The target was the putative pre-16S rRNA nuclease from Flavobacteriales.

Target sequence: MPEIIGIDFGLKRTGIAISDTNQIIASPLTTIDSSNLIEYLSALIQKHGITEIVLGFPSKLNGGESHITQNVLLLKEALEKNFLTAKVFLQDERFTSKIAAQTISKIGTNKQKKDKGLVDQISATVILQDFLNGKKS

Starting minibinder sequence: ESLVEILKKLLISNGIDPEEAEKMIKTFQKYSSDILGPKAFYIALKIVATRILKKREGMSEEEVEKLLQ

Modelled complex:
Amino acid sequence: MPEIIGIDFGLKRTGIAISDTNQIIASPLTTIDSSNLIEYLSALIQKHGITEIVLGFPSKLNGGESHITQNVLLLKEALEKNFLTAKVFLQDERFTSKIAAQTISKIGTNKQKKDKGLVDQISATVILQDFLNGKKS
Amino acid sequence: ESLVEILKKLLISNGIDPEEAEKMIKTFQKYSSDILGPKAFYIALKIVATRILKKREGMSEEEVEKLLQ
Repeated sequence: MPEIIGIDFGLKRTGIAISDTNQIIASPLTTIDSSNLIEYLSALIQKHGITEIVLGFPSKLNGGESHITQNVLLLKEALEKNFLTAKVFLQDERFTSKIAAQTISKIGTNKQKKDKGLVDQISATVILQDFLNGKKS
Repeated sequence: ESLVEILKKLLISNGIDPEEAEKMIKTFQKYSSDILGPKAFYIALKIVATRILKKREGMSEEEVEKLLQ
């Protein structure tokens, strides 16, 4: 099976995770400038034959959609238009940055605790791992 | 017992043959350590193992913390 990509999208930086070819475990891959996301994904999709992309989505904000929720929905549409061979899934990410930051705080170095790119990559890993665990086995 | 060994055993107990489990661990190590360094690999490994143990083995948060200490 091809790997699956996990994405923690932000306005400035985007965290990327990738699965194994058995689609069981997620690995952090990189953090990129969000303006480069489509170009980066194009190369990654072609290299790995990706057919599934998982995009983090904050699903429960009372009072309507937030700025980031709207931008995530627009990103999903853009990804589907640019990558016709890939299906984009939304995964609940409400607490993933908190989980990533807490784990880094617990076992990371002082430099890693301040590394926003590391937080983004670990958040993408959580997003992807939760998606993988939710797939039918 | 290291987190790597725990994850490998977890993959095997969930039906992954030992040779394939070793390949999966090597790929995970390569992605995590080449980009993020050894400590980031450990952070990612702990998160992945925790979420698999809770979802696939039905362990409580407390049981997982005890196992991964």

All structures and binding outcomes described here were predicted computationally, and none was measured in an experiment.

## Trial 1: A40M

The first edit, A40M, lengthened a side chain in helix 3 of the binder that had only grazed the target's Q112 and L118. It was predicted to weaken binding, and the starting design remained the running best. The variant could not be placed reliably on the target, so no contacts were available to explain the result.

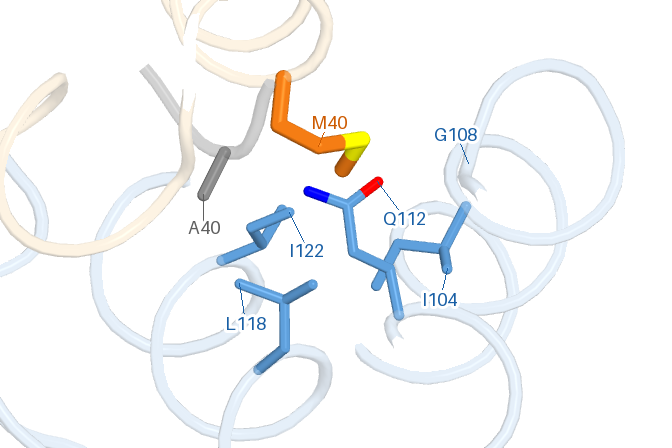
A40M near target Q112, L118 and I122, with the old side chain in gray, the new one in orange and the target's residues in blue. Here and below, any dashes link polar atoms that lie close in one sampled model; the text counts only contacts that most of the models share.

## Trial 2: I35A

In helix 2, I35A trimmed an isoleucine that rested against the target's L29. Predicted binding strengthened, and the variant became the running best. Alanine still reached L29, although binder I43 lost contact with target T103. A methyl group apparently sufficed here, and the branched isoleucine may have been too bulky for the helix to sit comfortably.

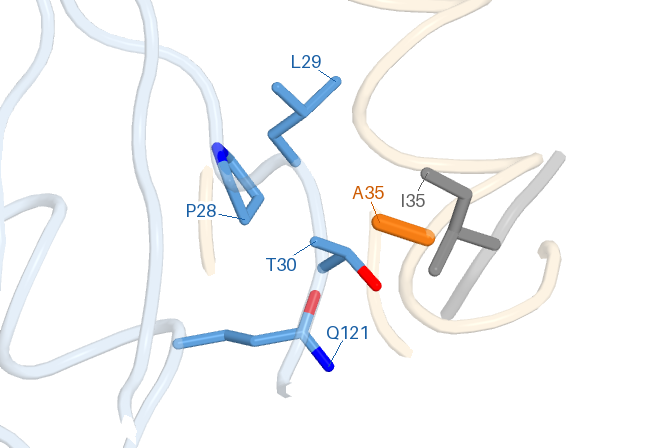
I35A beside target P28, L29, T30 and Q121.

## Trial 3: E20F

E20F placed an aromatic ring in helix 2, where glutamate had formed a hydrogen bond with the target's N22. The edit was predicted to weaken binding and was dropped. Phenylalanine lay against target I24 and I25, and the hydrogen bond was gone. Binder T27 and F28 gained contacts, but binder I16 left target I24, and binder M24 left target D20 and N22. The ring probably disturbed the fit around this partly polar target loop more than its new packing could repay.

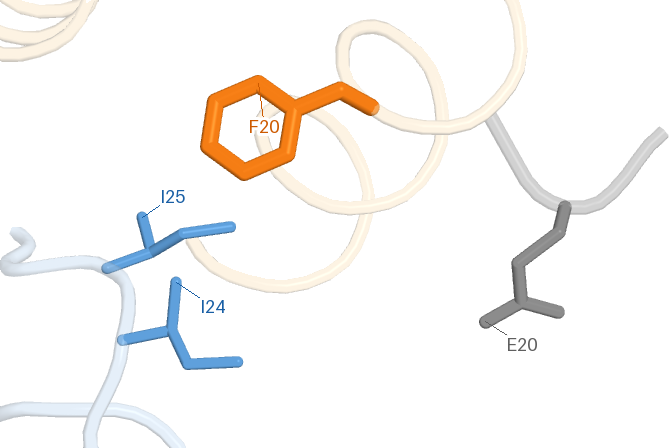
E20F with target I24 and I25, the old binder superimposed on the new pose.

## Trial 4: A44M

The binder's A44, in helix 3, sat against the target's P28. Extending it with A44M strengthened predicted binding, making I35A/A44M the running best. Methionine reached I122 and T125 on a target helix. Binder L11 gained contact with target I25, while binder L36 met target I122 and formed a backbone hydrogen bond to target Q112. Some contacts made by binder S32, A35 and Y42 were lost. The flexible, nonpolar side chain likely filled space that alanine had left empty.

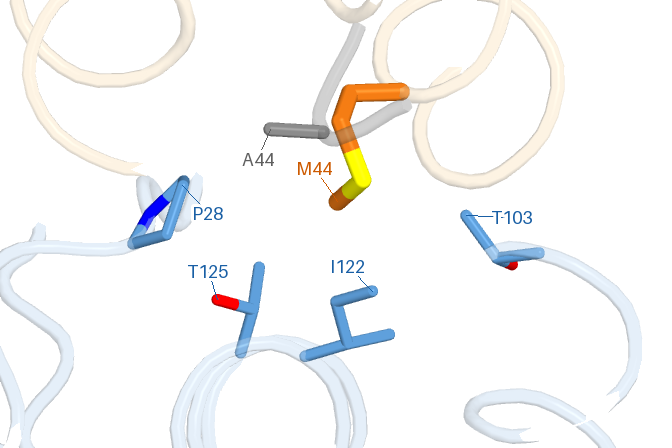
A44M among target P28, T103, I122 and T125.

## Trial 5: A35V

A35V introduced a branched side chain into helix 2, where alanine now contacted the target's P28. Binding was predicted to weaken sharply, so alanine stayed. Valine touched target L29 instead, binder L36 lost its links to target Q112 and I122, and binder I43 parted from target K106. Together with the earlier result for isoleucine, this suggested that branching close to the backbone fitted poorly here.

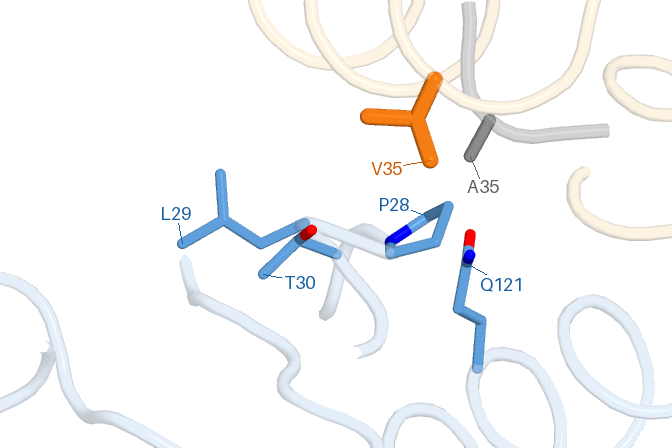
A35V with target P28, L29, T30 and Q121.

## Trial 6: L11S

In helix 1, the binder's L11 covered the target's I24 and I25, and L11S made it small and polar. This greatly weakened predicted binding and was not retained. Serine kept only a marginal contact with I25, and binder L36 and I43 lost the same contacts as in the previous trial. The target's adjacent isoleucines seemed to need a sizeable hydrophobic partner, which a short side chain ending in a hydroxyl could not supply.

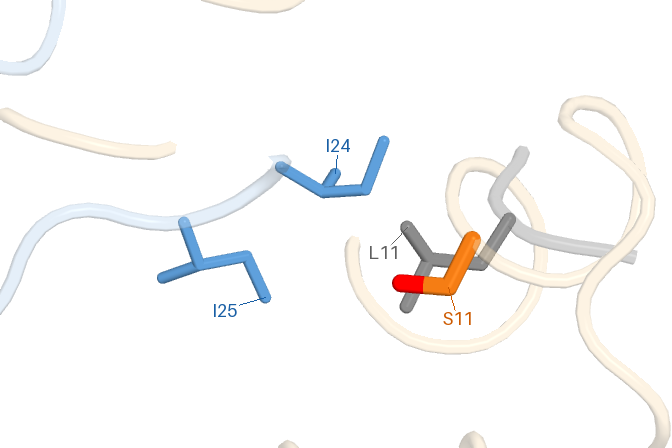
L11S opposite target I24 and I25.

## Trial 7: V48S

V48S replaced a helix 3 valine that lay just within reach of the target's I25, A26 and Q129. The prediction was for weaker binding, and the running best stood. Serine remained loosely associated with A26 and Q129 but no longer reached I25. Elsewhere, binder S32 gained contact with target P28, and binder I43 lost target K106. Even a lightly engaged valine may have provided useful nonpolar cover, whereas a hydroxyl is costly to shield from water.

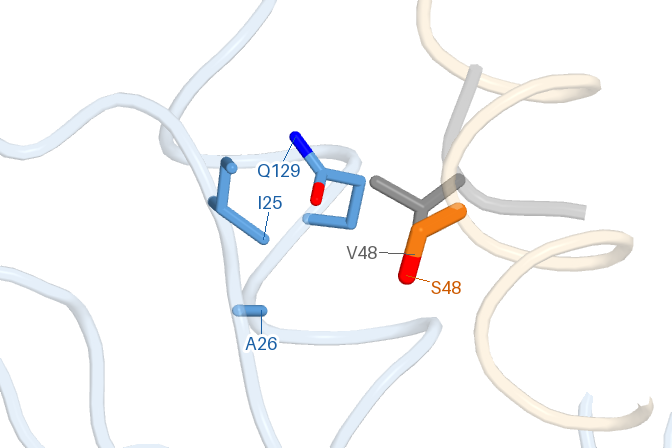
V48S near target I25, A26 and Q129.

## Trial 8: A35G

A35G removed the helix 2 methyl group that rested on the target's P28. A large loss of binding was predicted, and the edit was discarded. Glycine only skirted target Q121, and binder L36 and I43 again lost contacts. Alanine thus appeared to offer the best balance among the residues tried: it gave P28 a surface to meet without the bulk of valine or isoleucine, and it favors a helix more than either of them or glycine.

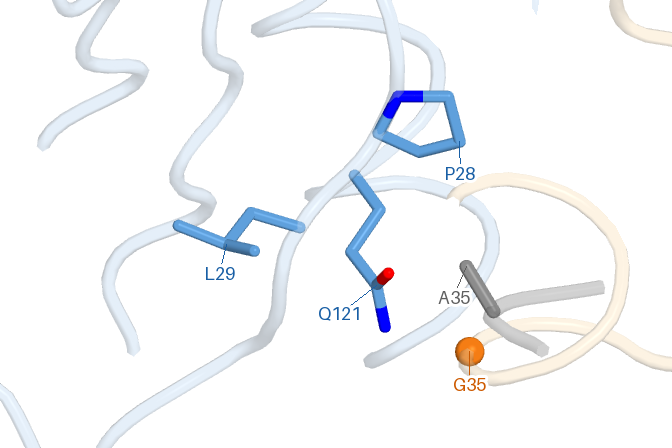
A35G alongside target P28, L29 and Q121.

## Trial 9: K39I

The binder's K39, in the loop before helix 3, made glancing contact with the target's I107. K39I exchanged it for a hydrophobic residue and was predicted to weaken binding severely, so lysine was kept. No dependable model of the complex emerged, leaving the cause uncertain. One possibility was that the loop needed a flexible residue suited to solvent.

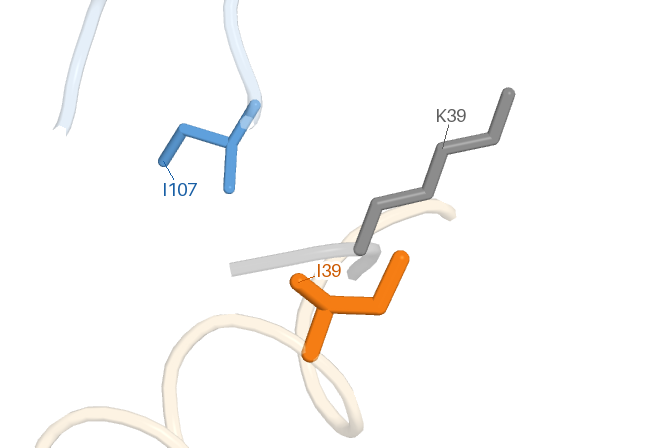
K39I beside target I107, the variant superimposed on the earlier design's pose.

## Trial 10: I47S

I47S put serine in helix 3 in place of an isoleucine that leaned on the target's I99 and T103. Predicted binding fell steeply, and the running best was unchanged. The variant's position on the target was too uncertain to assign contacts, but removing a nonpolar side chain from this largely hydrophobic surface was a plausible cause.

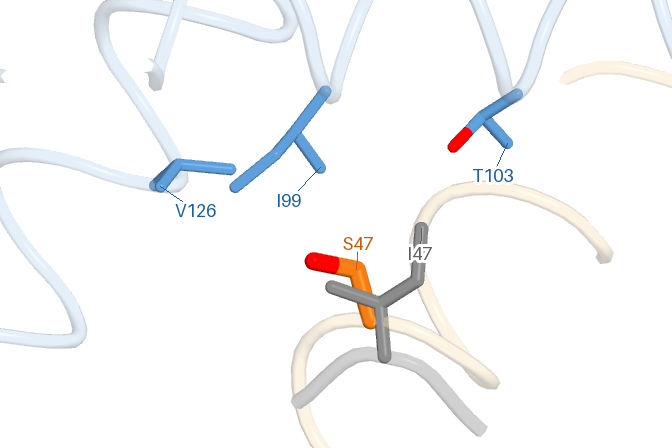
I47S with target I99, T103 and V126.

## Trial 11: I47L

I47L exchanged the same isoleucine, still against the target's I99 and T103, for its isomer. The edit was predicted to strengthen binding greatly, and I35A/A44M/I47L became the running best. Leucine itself only brushed target I99, T103, I122 and V126. However, binder S32, A40 and V48 gained contacts with target P28, I107 and Q129, respectively, while binder L36 lost its hydrogen bond to target Q112. Moving the branch one carbon away from the backbone may have let the helix settle more favorably while preserving hydrophobic cover.

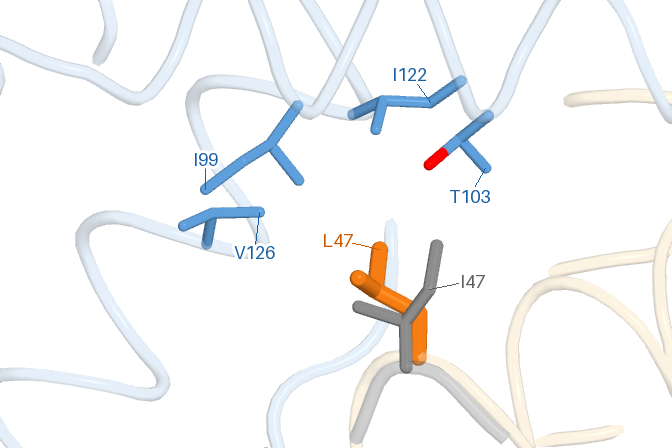
I47L among target I99, T103, I122 and V126.

## Trial 12: K55A

Toward the end of helix 3, K55A shortened a lysine that lay along the target's N133. Predicted binding was essentially unchanged, and the edit was not carried forward. Alanine maintained the N133 contact, binder R51 gained target Q129, and the hydrogen bond from binder L36 to target Q112 returned. Neither the length nor the charge of lysine seemed necessary here.

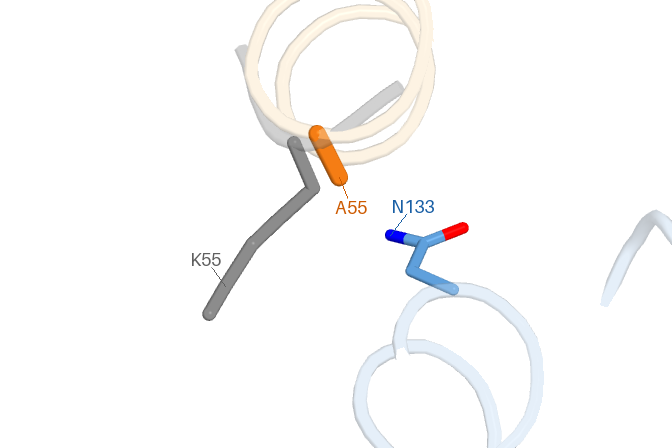
K55A next to target N133.

## Trial 13: L47F

L47F enlarged the helix 3 leucine that lightly contacted the target's I99, T103, I122 and V126. Binding was predicted to be much weaker, so leucine remained. The ring pressed against I99 and V126, but binder V48 and I52 both lost target Q129, and binder R51 lost target V126. Phenylalanine probably propped the later turns of the helix away from the target, gaining closer local contact at its neighbors' expense.

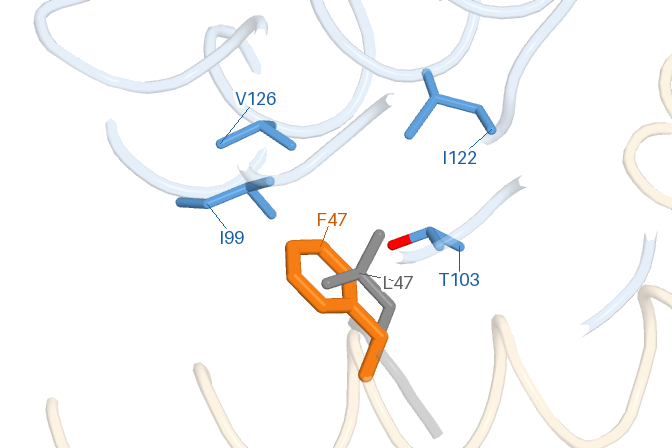
L47F facing target I99, T103, I122 and V126.

## Trial 14: V48F

The neighboring binder residue, V48, now contacted the target's Q129, and V48F gave it an aromatic ring. This was predicted to weaken binding substantially and was set aside. Phenylalanine engaged target I25 as well as Q129, yet hydrogen bonds were lost between binder R51 and target N133 and between binder R56 and the backbone of target L132. Binder S32 also left target P28. Since serine had fared poorly too, the site appeared to suit a nonpolar residue of modest size.

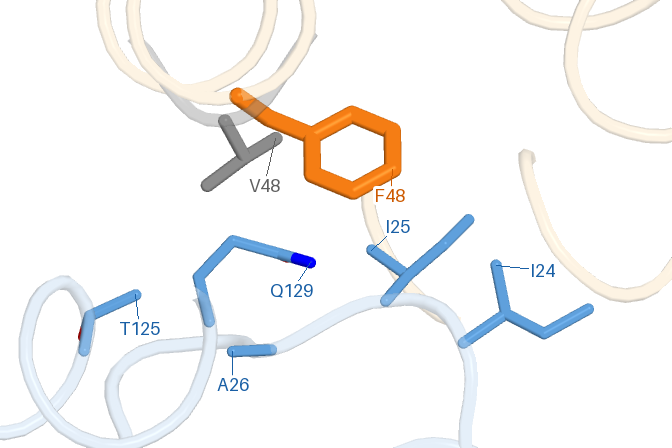
V48F near target I25, A26, T125 and Q129.

## Trial 15: E20Q

E20Q removed the charge from the helix 2 glutamate that was hydrogen-bonded to the target's N22. It made no appreciable difference to predicted binding, and the running best kept glutamate. Glutamine retained only faint contact with N22, with no changes elsewhere. The hydrogen bond therefore seemed dispensable, implying that the penalty for E20F had come mainly from accommodating the ring.

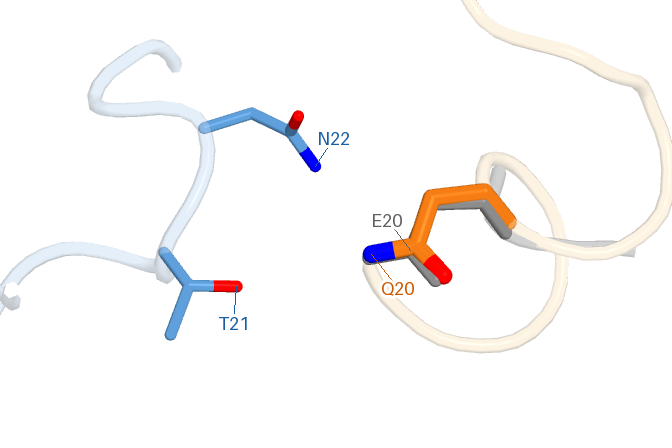
E20Q beside target T21 and N22.

## Trial 16: Y31W

In helix 2, Y31W widened an aromatic side chain that lay across the target's I18, S27 and L29. Binding was predicted to stay about the same, and tyrosine was retained. Tryptophan contacted I18 and S27, while binder A35 took over the contact with L29. Either ring apparently covered this stretch of target strands adequately.

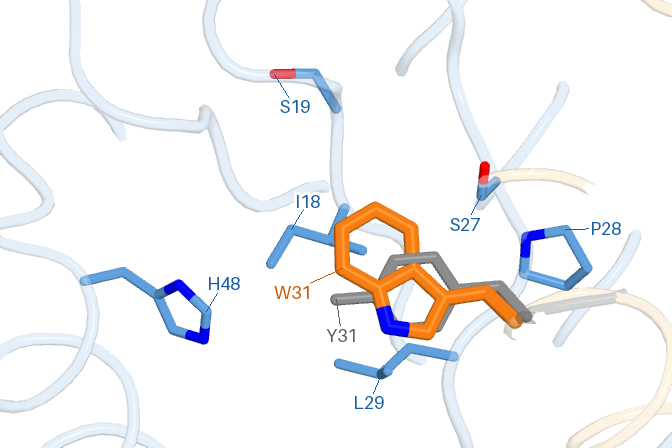
Y31W with target I18, S27, L29 and H48.

## The final design

The best design overall carried I35A/A44M/I47L. It had a confidently modelled interface and was predicted to bind far more strongly than the starting design.

Final sequence: ESLVEILKKLLISNGIDPEEAEKMIKTFQKYSSDALGPKAFYIMLKLVATRILKKREGMSEEEVEKLLQ

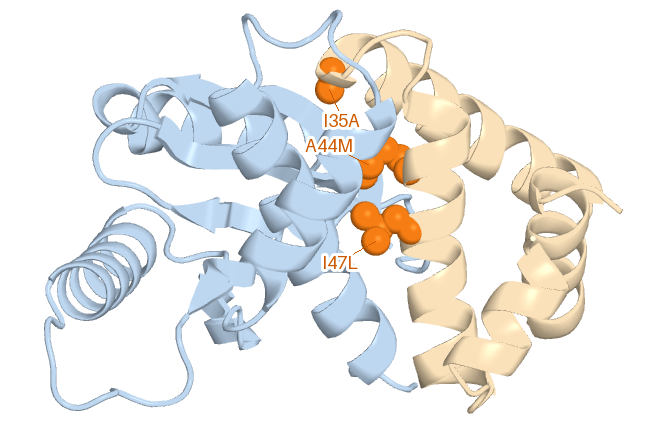
The whole final complex, with the target in pale blue, the binder in pale orange and the side chains that differ from the start as orange spheres.

## What the predictions favored

The predictions favored hydrophobic side chains closely matched in size to the target's surface. Binder L11, M24, F28 and Y31 covered much of the target segment from I18 to L29. Position 11 appeared to need a substantial nonpolar residue, while position 31 accepted tyrosine or tryptophan. Around target P28, alanine was preferred at binder position 35 and methionine at position 44, from which it also reached target I122 and T125. Along the target's helices, leucine was favored at binder position 47 and valine at 48. Binder L36 and I43 added packing, and binder R51 formed a salt bridge with target D130, although these residues, like M24 and F28, were never edited.

Charge at binder positions 20 and 55 seemed to matter little. The changes to avoid in the binder, as predicted, were serine at 11, 47 or 48, phenylalanine at 20, 47 or 48, and glycine, valine or isoleucine at 35, along with isoleucine at 39 and methionine at 40 for less clear reasons. Added bulk was favored where it appeared to fill vacant space, and disfavored where it seemed to push neighboring residues off the target.